Student: The target is a copper-binding protein from Sphingomonadaceae: MKLTHSMRAASILLLVPIATGAFAQAGKPSAAAMKTGNGMGAITAVDAKGGTVTIKHGPIPSIGWPAMTMTFKAAPPSLLKGLRSGQRVAFTARAKGMAAEVTAISPH

The starting binder is this nanobody: EVQLVESGGGLVQPGRSLTLSCAASGFTFSIIESGWYRQAPGKQRELVAAINRREASYADSVKGRFTISRDNAKNSIYLQMNSLRPEDTALYYCARQILRPGGSEAVWGQGTQVTVSS

Folding the sequences together gives this model.
């Protein structure tokens, strides 16, 4: 598929419209647009080896998240230096579904 | 290639319970965060529950009624839905975060329908 290749490509045009690619999208979201937002919360865990931080945060409406505890990959991992469980932080996140990263994080 | 398969949806009366299951297969990477989203007709998809290694979190609308859990041996997560209400009617999707070289990735199931109707 596909075709990408394919599309117009078909010097055969006057024919059946190529609707083949459209039907597959019914069940799965595409690799969705990255959503970004700012959040505030308390760190509940830091995994320096894995490069992740878990934060119990307030709502982040621009990403579509209510107040929850979520695990973020740090991008870059050096953002986690000096952070510890129990700290209150402000952070910038980007997310696609459950795949989430912090791109800025600091004590608040 | 990771695939997520949801099951357990159905038609139930208000006040009853359902358990949703989501099994992951085909993975070779670490799964970090998992959750359940739902989408009612005409509404945006919303995250209702999430779980990491040991902590679960819930949207306010389902707290006290829904419980997410995880069975690592079966690569599965579950959503126990108690005290179901008509407003819980939606297509429920399993979603998971996978760490791959080069970053994290989102994976979605195709959804299982829950209909709560008197």
């Amino acid at each position: 598929m596909k075709l990408t290749h394919s599309m117009r490509a078909a010097s055969i045009l006057l024919l059946v419209p190529i609707a083949t690619g459209a039907f597959a999208q019914a069940g799965k979201p595409s690799a969705a647009a990255m959503k970004t937002g700012n959040g505030m919360g308390a760190i509940t865990a830091v995994d320096a080896k894995g490069g992740t931080v878990t934060i119990k945060h307030g709502p982040i409406p621009s990403i579509g998240w209510p107040a929850m505890t979520m695990t973020f990959k740090a991008a870059p991992p050096s953002l986690l230096k000096g952070l510890r469980s129990g700290q209150r932080v402000a952070f910038t996140a980007r997310a696609k579904g459950m795949a989430a990263e912090v791109t800025a994080i600091s004590p608040h | 290639e990771v695939q997520l398969v949801e099951s357990g949806g159905g038609l139930v009366q208000p006040g009853r319970s359902l358990t949703l299951s989501c099994a992951a297969s085909g993975f070779t990477f670490s799964i970090i965060e998992s959750g359940w989203y739902r989408q009612a007709p005409g509404k945006q998809r919303e995250l209702v529950a999430a779980i990491n290694r040991r902590e679960a979190s819930y949207a306010d609308s389902v707290k006290g009624r829904f419980t997410i859990s995880r069975d690592n041996a079966k690569n599965s997560i579950y959503l126990q839905m108690n005290s179901l209400r008509p407003e819980d009617t939606a297509l429920y999707y399993c979603a998971r975060q996978i760490l791959r070289p080069g970053g994290s990735e989102a994976v979605w199931g195709q959804g299982t329908q829950v209909t709560v109707s008197s």

All structures and effects on binding described here are computed predictions, not laboratory measurements.

Tell me whether S57N affects how the binder binds the target.

Tutor: It seems to: predicted binding weakens sharply. The binder's Ser57, in CDR2, rests against the target's Met68, but with asparagine the complex cannot be modelled reliably. The larger amide may fit poorly.

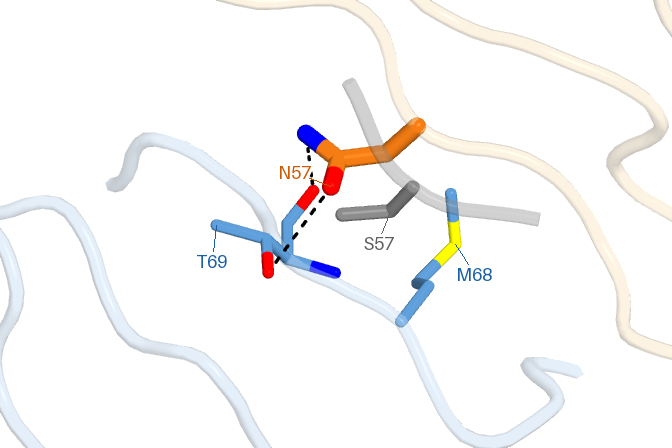
S57N is shown with the old side chain in gray, the new one in orange, and target Met68 and Thr69 in blue. Here and below, any dashes link polar atoms that lie close in one sampled model; the text counts only contacts that most of the models share.

Student: Where does the S104K variant land relative to the running best?

Tutor: Far below it, as predicted. Ser104 in CDR3 only grazes the target's Ala99 and Ala100, yet lysine leaves no convincing binding arrangement. Its length or charge may be responsible.

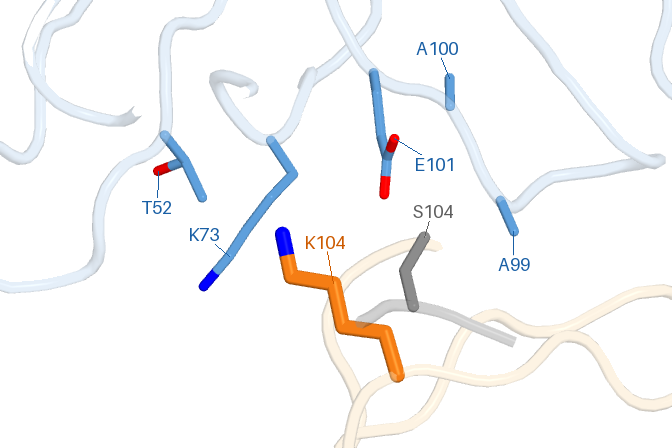
S104K is overlaid on the earlier pose, with target Thr52, Lys73, Ala99, Ala100 and Glu101.

Student: Is the A95L variant predicted to be an improvement?

Tutor: No, a large step backward. Ala95 in CDR3 just reaches the target's Met98, and with leucine the binder's placement becomes uncertain. There may be little room beside that methionine.

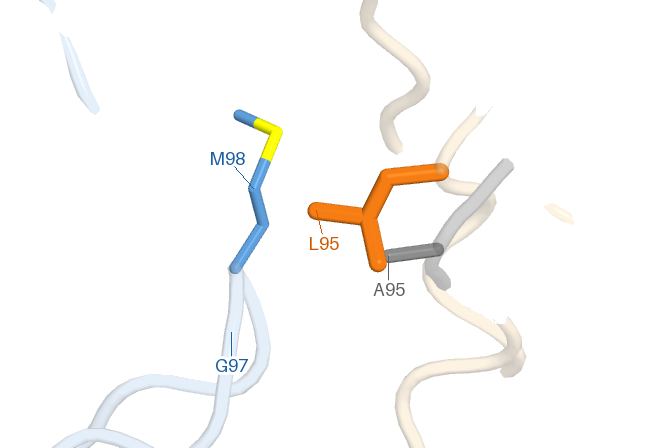
A95L is shown with target Gly97 and Met98.

Student: Will the target be bound less tightly after G35L?

Tutor: Yes, much less tightly, by prediction. Gly35 in CDR1 also lies at the edge of the target's Met98, and leucine again yields no dependable complex. It may occupy space the methionine needs.

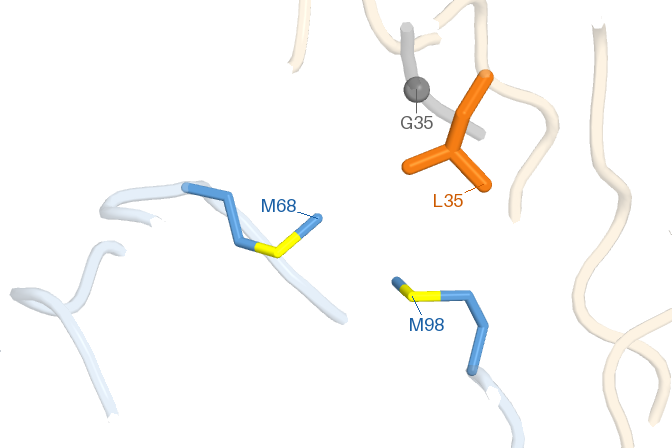
G35L is shown with target Met68 and Met98.

Student: Tell me whether S57G affects binding.

Tutor: It seems to: modelled binding weakens greatly. Glycine removes the side chain that meets the target's Met68, and no clear pose emerges. Since asparagine also fares badly, serine's particular size or hydroxyl may matter.

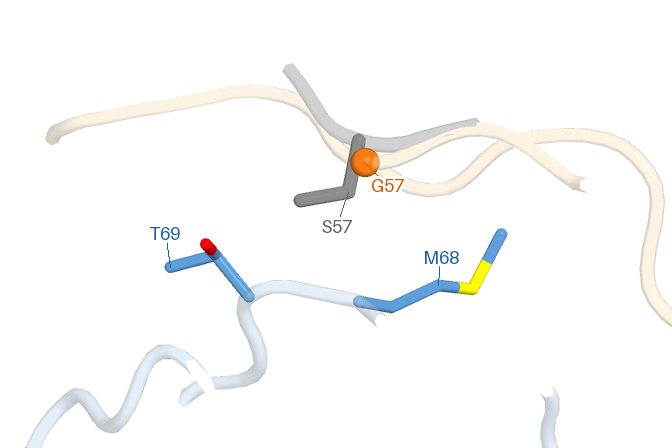
S57G is overlaid on the earlier pose, with target Met68 and Thr69.

Student: Where does the E33Q variant land?

Tutor: Far above the starting design in predicted binding, so it becomes the running best. Glu33 in CDR1 lies against the target's Met70, Thr71 and Met98, hydrogen bonding to Thr71's side chain and backbone. Gln33 stays against Thr71 and Met98 and bonds to the backbone of both. Its amide can donate hydrogen bonds as well as accept them, which probably suits these backbone groups better than a carboxylate does.

The binder also repositions: its framework Tyr37 gains a hydrogen bond to the target's Trp65, and its Arg45 and Tyr93 meet the target's Pro29.

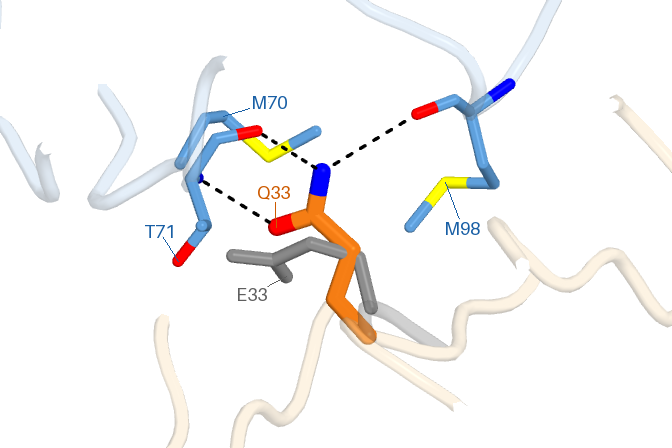
E33Q is shown with target Met70, Thr71 and Met98.

Student: Is I31V predicted to improve on the running best?

Tutor: No, it is roughly equal, and Ile31 stays. Neither side chain at this CDR1 position keeps a consistent contact with the target, so removing one carbon presumably matters little.

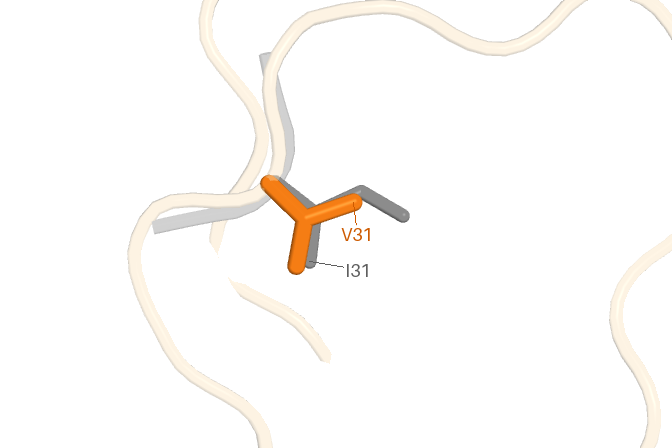
I31V is shown with no target residue near enough to draw.

Student: Will the target be bound less tightly after S104T?

Tutor: No, about equally tightly in the prediction, so Ser104 stays. Serine now brushes the target's Lys73, Ala99 and Glu101, and threonine's extra methyl comes with firmer contact to all three. The binder's Leu47 gains the target's Met98, but its Tyr37 loses the bond to Trp65. These changes may cancel.

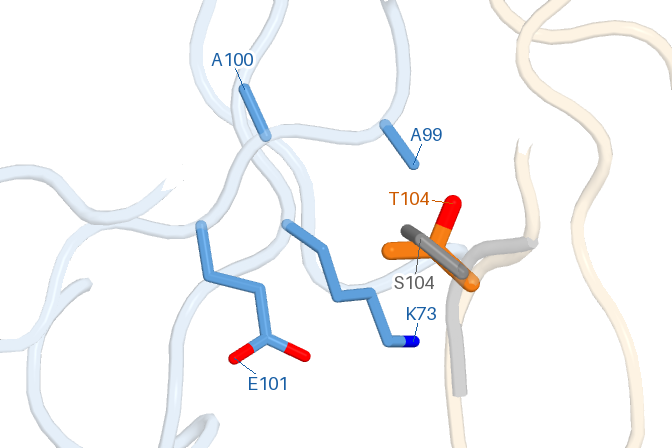
S104T is shown with target Lys73, Ala99, Ala100 and Glu101.

Student: Tell me whether R54Y affects binding.

Tutor: It seems to: predicted binding improves, and the mutation joins E33Q in the running best. Arg54 in CDR2 hardly reaches the target's Ala45, whereas tyrosine settles against Ala45 and Thr54. A flat ring plausibly covers these small residues better than a flexible, charged chain. The binder's Ala50 also gains contact with the target's Met70, and its Arg53 forms a salt bridge with the target's Asp47.

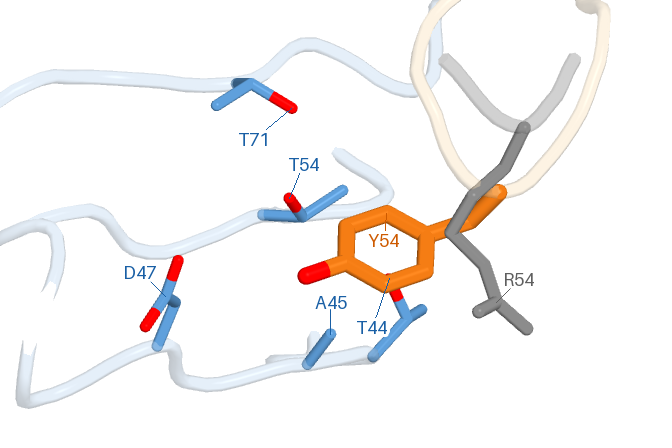
R54Y is shown with target Thr44, Ala45, Asp47, Thr54 and Thr71.

Student: Where does the S57K variant land relative to the running best?

Tutor: Below it, by prediction. Ser57 now contacts the target's Met68 and Thr69 and hydrogen bonds to Thr69's backbone. Lysine keeps only Met68. The binder shifts and makes some new contacts, but its Arg45 leaves the target's Pro29 and its Leu47 leaves Trp65 and Met70. A long chain seems unable to replace serine's short-range bond.

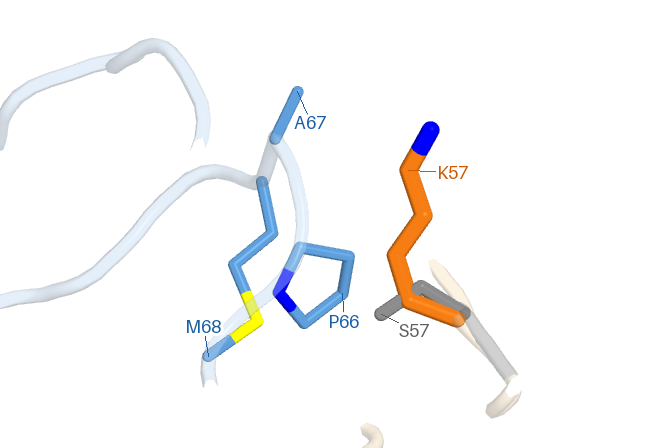
S57K is shown with the old binder overlaid on the new pose, near target Pro66, Ala67 and Met68.

Student: Is the A50V variant predicted to be an improvement?

Tutor: No, roughly equal, so Ala50 remains. In CDR2, alanine touches the target's Met70, and valine adds Met68 and Met98. A hydrophobic group suits methionines, but the contacts do not explain why the extra packing brings no gain.

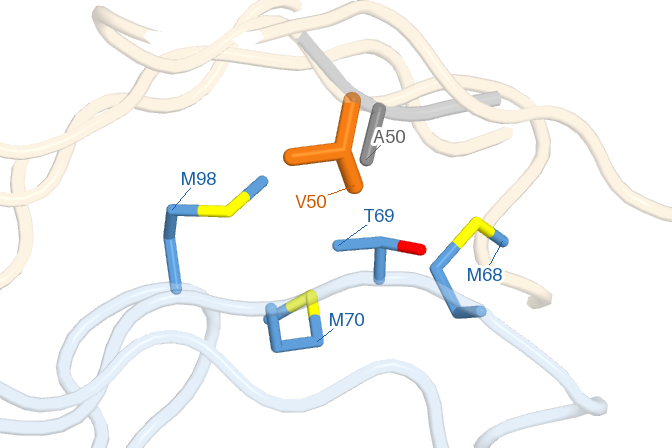
A50V is shown with target Met68, Thr69, Met70 and Met98.

Student: Will the target be bound less tightly after A106I?

Tutor: Yes, it is expected to be held far less tightly. Ala106 in CDR3 skims the target's Lys96, Met98 and Ala99, while isoleucine presses on Gly97 and Met98. The binder's Gln33 and Tyr37 both lose their packing against Met98, although Tyr37 gains a bond to its backbone. The branched chain may push that methionine away from better partners.

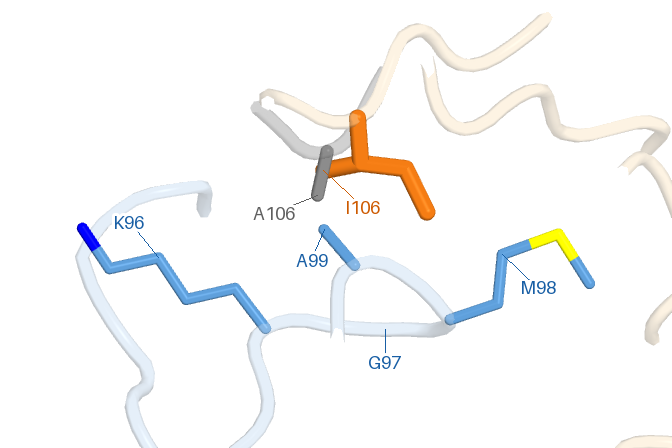
A106I is shown with target Lys96, Gly97, Met98 and Ala99.

Student: Tell me whether S34I affects binding.

Tutor: It seems to: computed binding weakens. Either residue at this CDR1 position makes only glancing contact with the target's Met98, but the binder's Ala50 loses the target's Met70. The added bulk may act indirectly, by moving neighbouring binder residues.

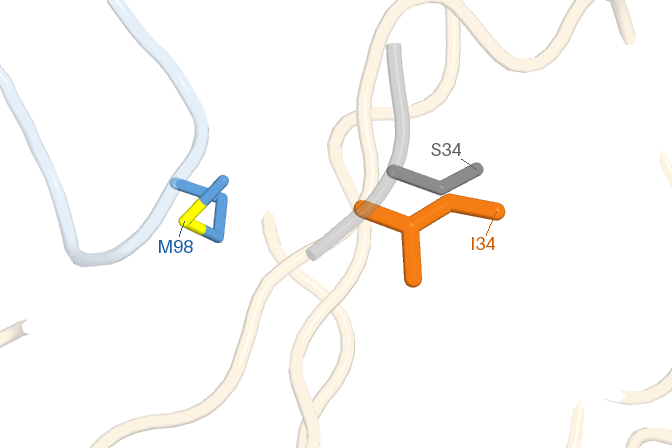
S34I is shown with target Met98.

Student: Where does the A106P variant land?

Tutor: On par with the running best in the prediction, and Ala106 is kept. Proline turns alanine's light touches on the target's Lys96 and Ala99 into closer packing. Unlike isoleucine, it does not press on Met98, which may be why it is tolerated.

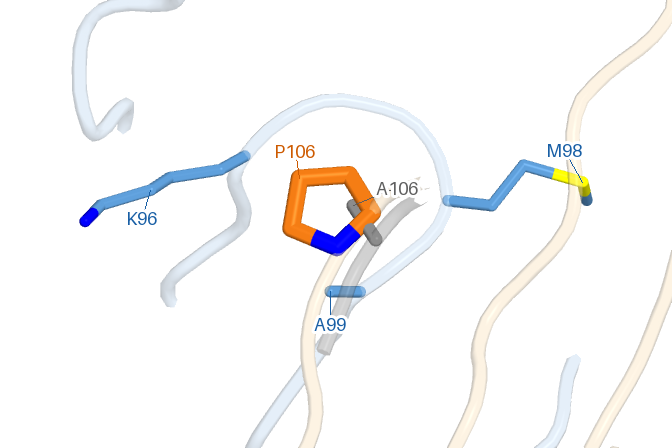
A106P is shown with target Lys96, Met98 and Ala99.

Student: Is S57Y predicted to improve on the running best?

Tutor: No, it is a large step backward. Tyrosine keeps the target's Met68 and reaches Pro66, but gives up serine's contact and backbone bond with Thr69. The binder moves and, despite gains elsewhere, suffers the same Arg45 and Leu47 losses seen with lysine. The ring is probably too large for this spot.

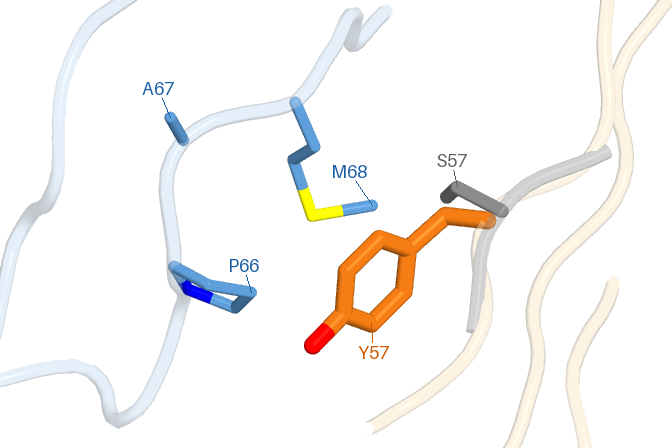
S57Y is shown with the old binder overlaid on the new pose, near target Pro66, Ala67 and Met68.

Student: Will the target be bound less tightly after S57I?

Tutor: Yes, less tightly, as modelled. Isoleucine also trades the target's Thr69 for Pro66 while keeping Met68. In the altered pose, the binder's Arg45 loses Pro29 and its Leu47 loses Trp65 and Met68. Hydrophobic bulk apparently cannot stand in for serine's small hydroxyl.

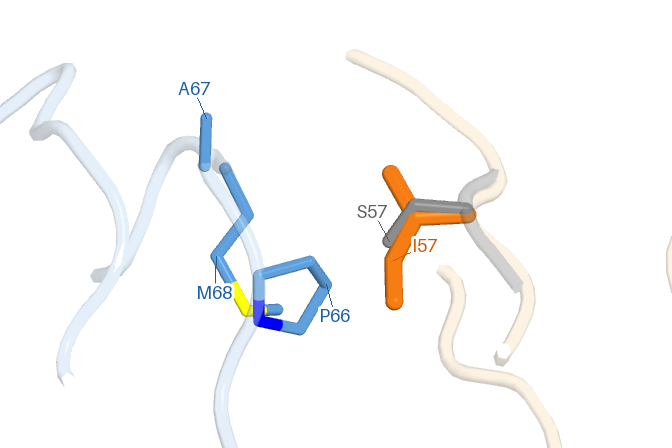
S57I is shown with the old binder overlaid on the new pose, near target Pro66, Ala67 and Met68.

Student: Tell me whether E55S affects binding.

Tutor: It doesn't appear to in the prediction, so Glu55 stays. This CDR2 glutamate lies against the target's Thr69 and hydrogen bonds to it, while serine scarcely reaches it. The bond may be worth little, perhaps because water competes for it.

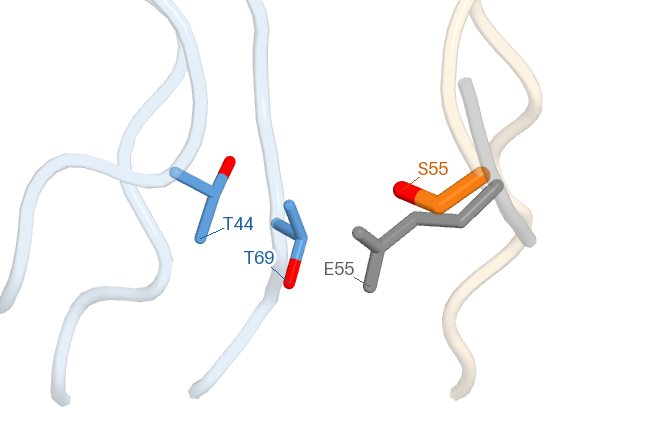
E55S is shown with target Thr44 and Thr69.

Student: Where does the Y54W variant land relative to the running best?

Tutor: Far below it in predicted binding. Tryptophan keeps tyrosine's contact with the target's Thr54 but loses Ala45. The binder's Arg53 loses its salt bridge, and its Leu47 and Ala50 come away from the target's Met70, though its Gln33 gains that contact. The larger ring may disturb how CDR2 sits.

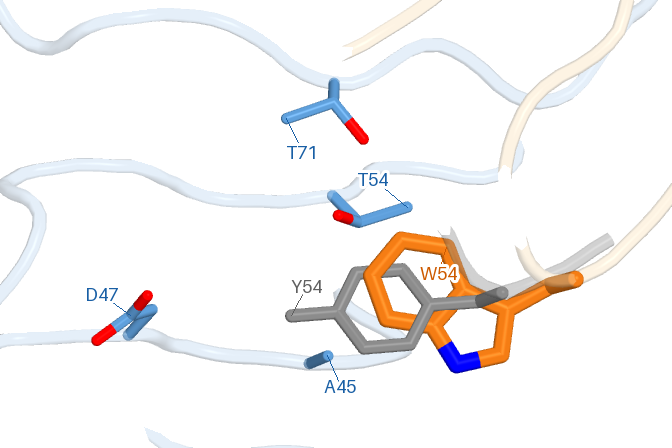
Y54W is shown with target Ala45, Asp47, Thr54 and Thr71.

Student: Which design is best overall?

Tutor: The one carrying E33Q and R54Y, which has a confidently modelled interface and is predicted to bind far better than the start: EVQLVESGGGLVQPGRSLTLSCAASGFTFSIIQSGWYRQAPGKQRELVAAINRYEASYADSVKGRFTISRDNAKNSIYLQMNSLRPEDTALYYCARQILRPGGSEAVWGQGTQVTVSS

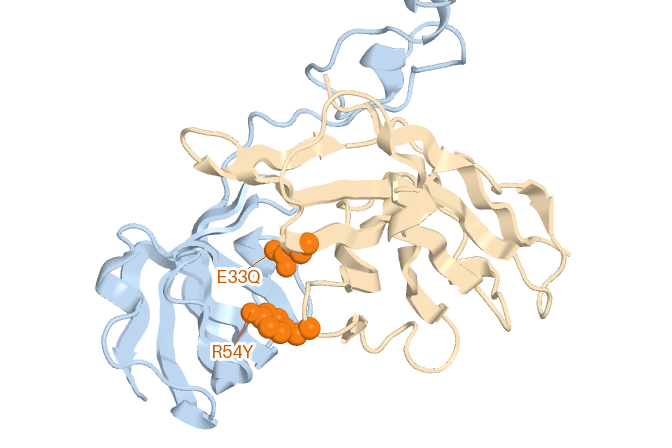
The final complex shows the target in pale blue and the binder in pale orange, with the E33Q and R54Y side chains as orange spheres.

Student: What does this target want from a binder?

Tutor: The predictions favor glutamine at binder position 33, bonding to the backbone of the target's Thr71 and Met98, and tyrosine at 54, covering the target's Ala45 and Thr54 beside the salt bridge from binder Arg53 to target Asp47. At 57 they favor serine, which bonds to the target's Thr69 backbone and outperforms every replacement tried. Around these, the binder's Tyr37, Leu47, Ala50 and Gln97 meet the target's hydrophobic Trp65, Met68, Met70 and Met98, while framework residues hold its Pro29.

The predictions disfavor bulky aliphatic side chains at binder positions 34, 35, 95 and 106, all near the target's Met98, along with lysine at 104 and tryptophan at 54. Modest changes at 31, 50, 55, 104 and 106 are tolerated without predicted gain, even where they add contacts.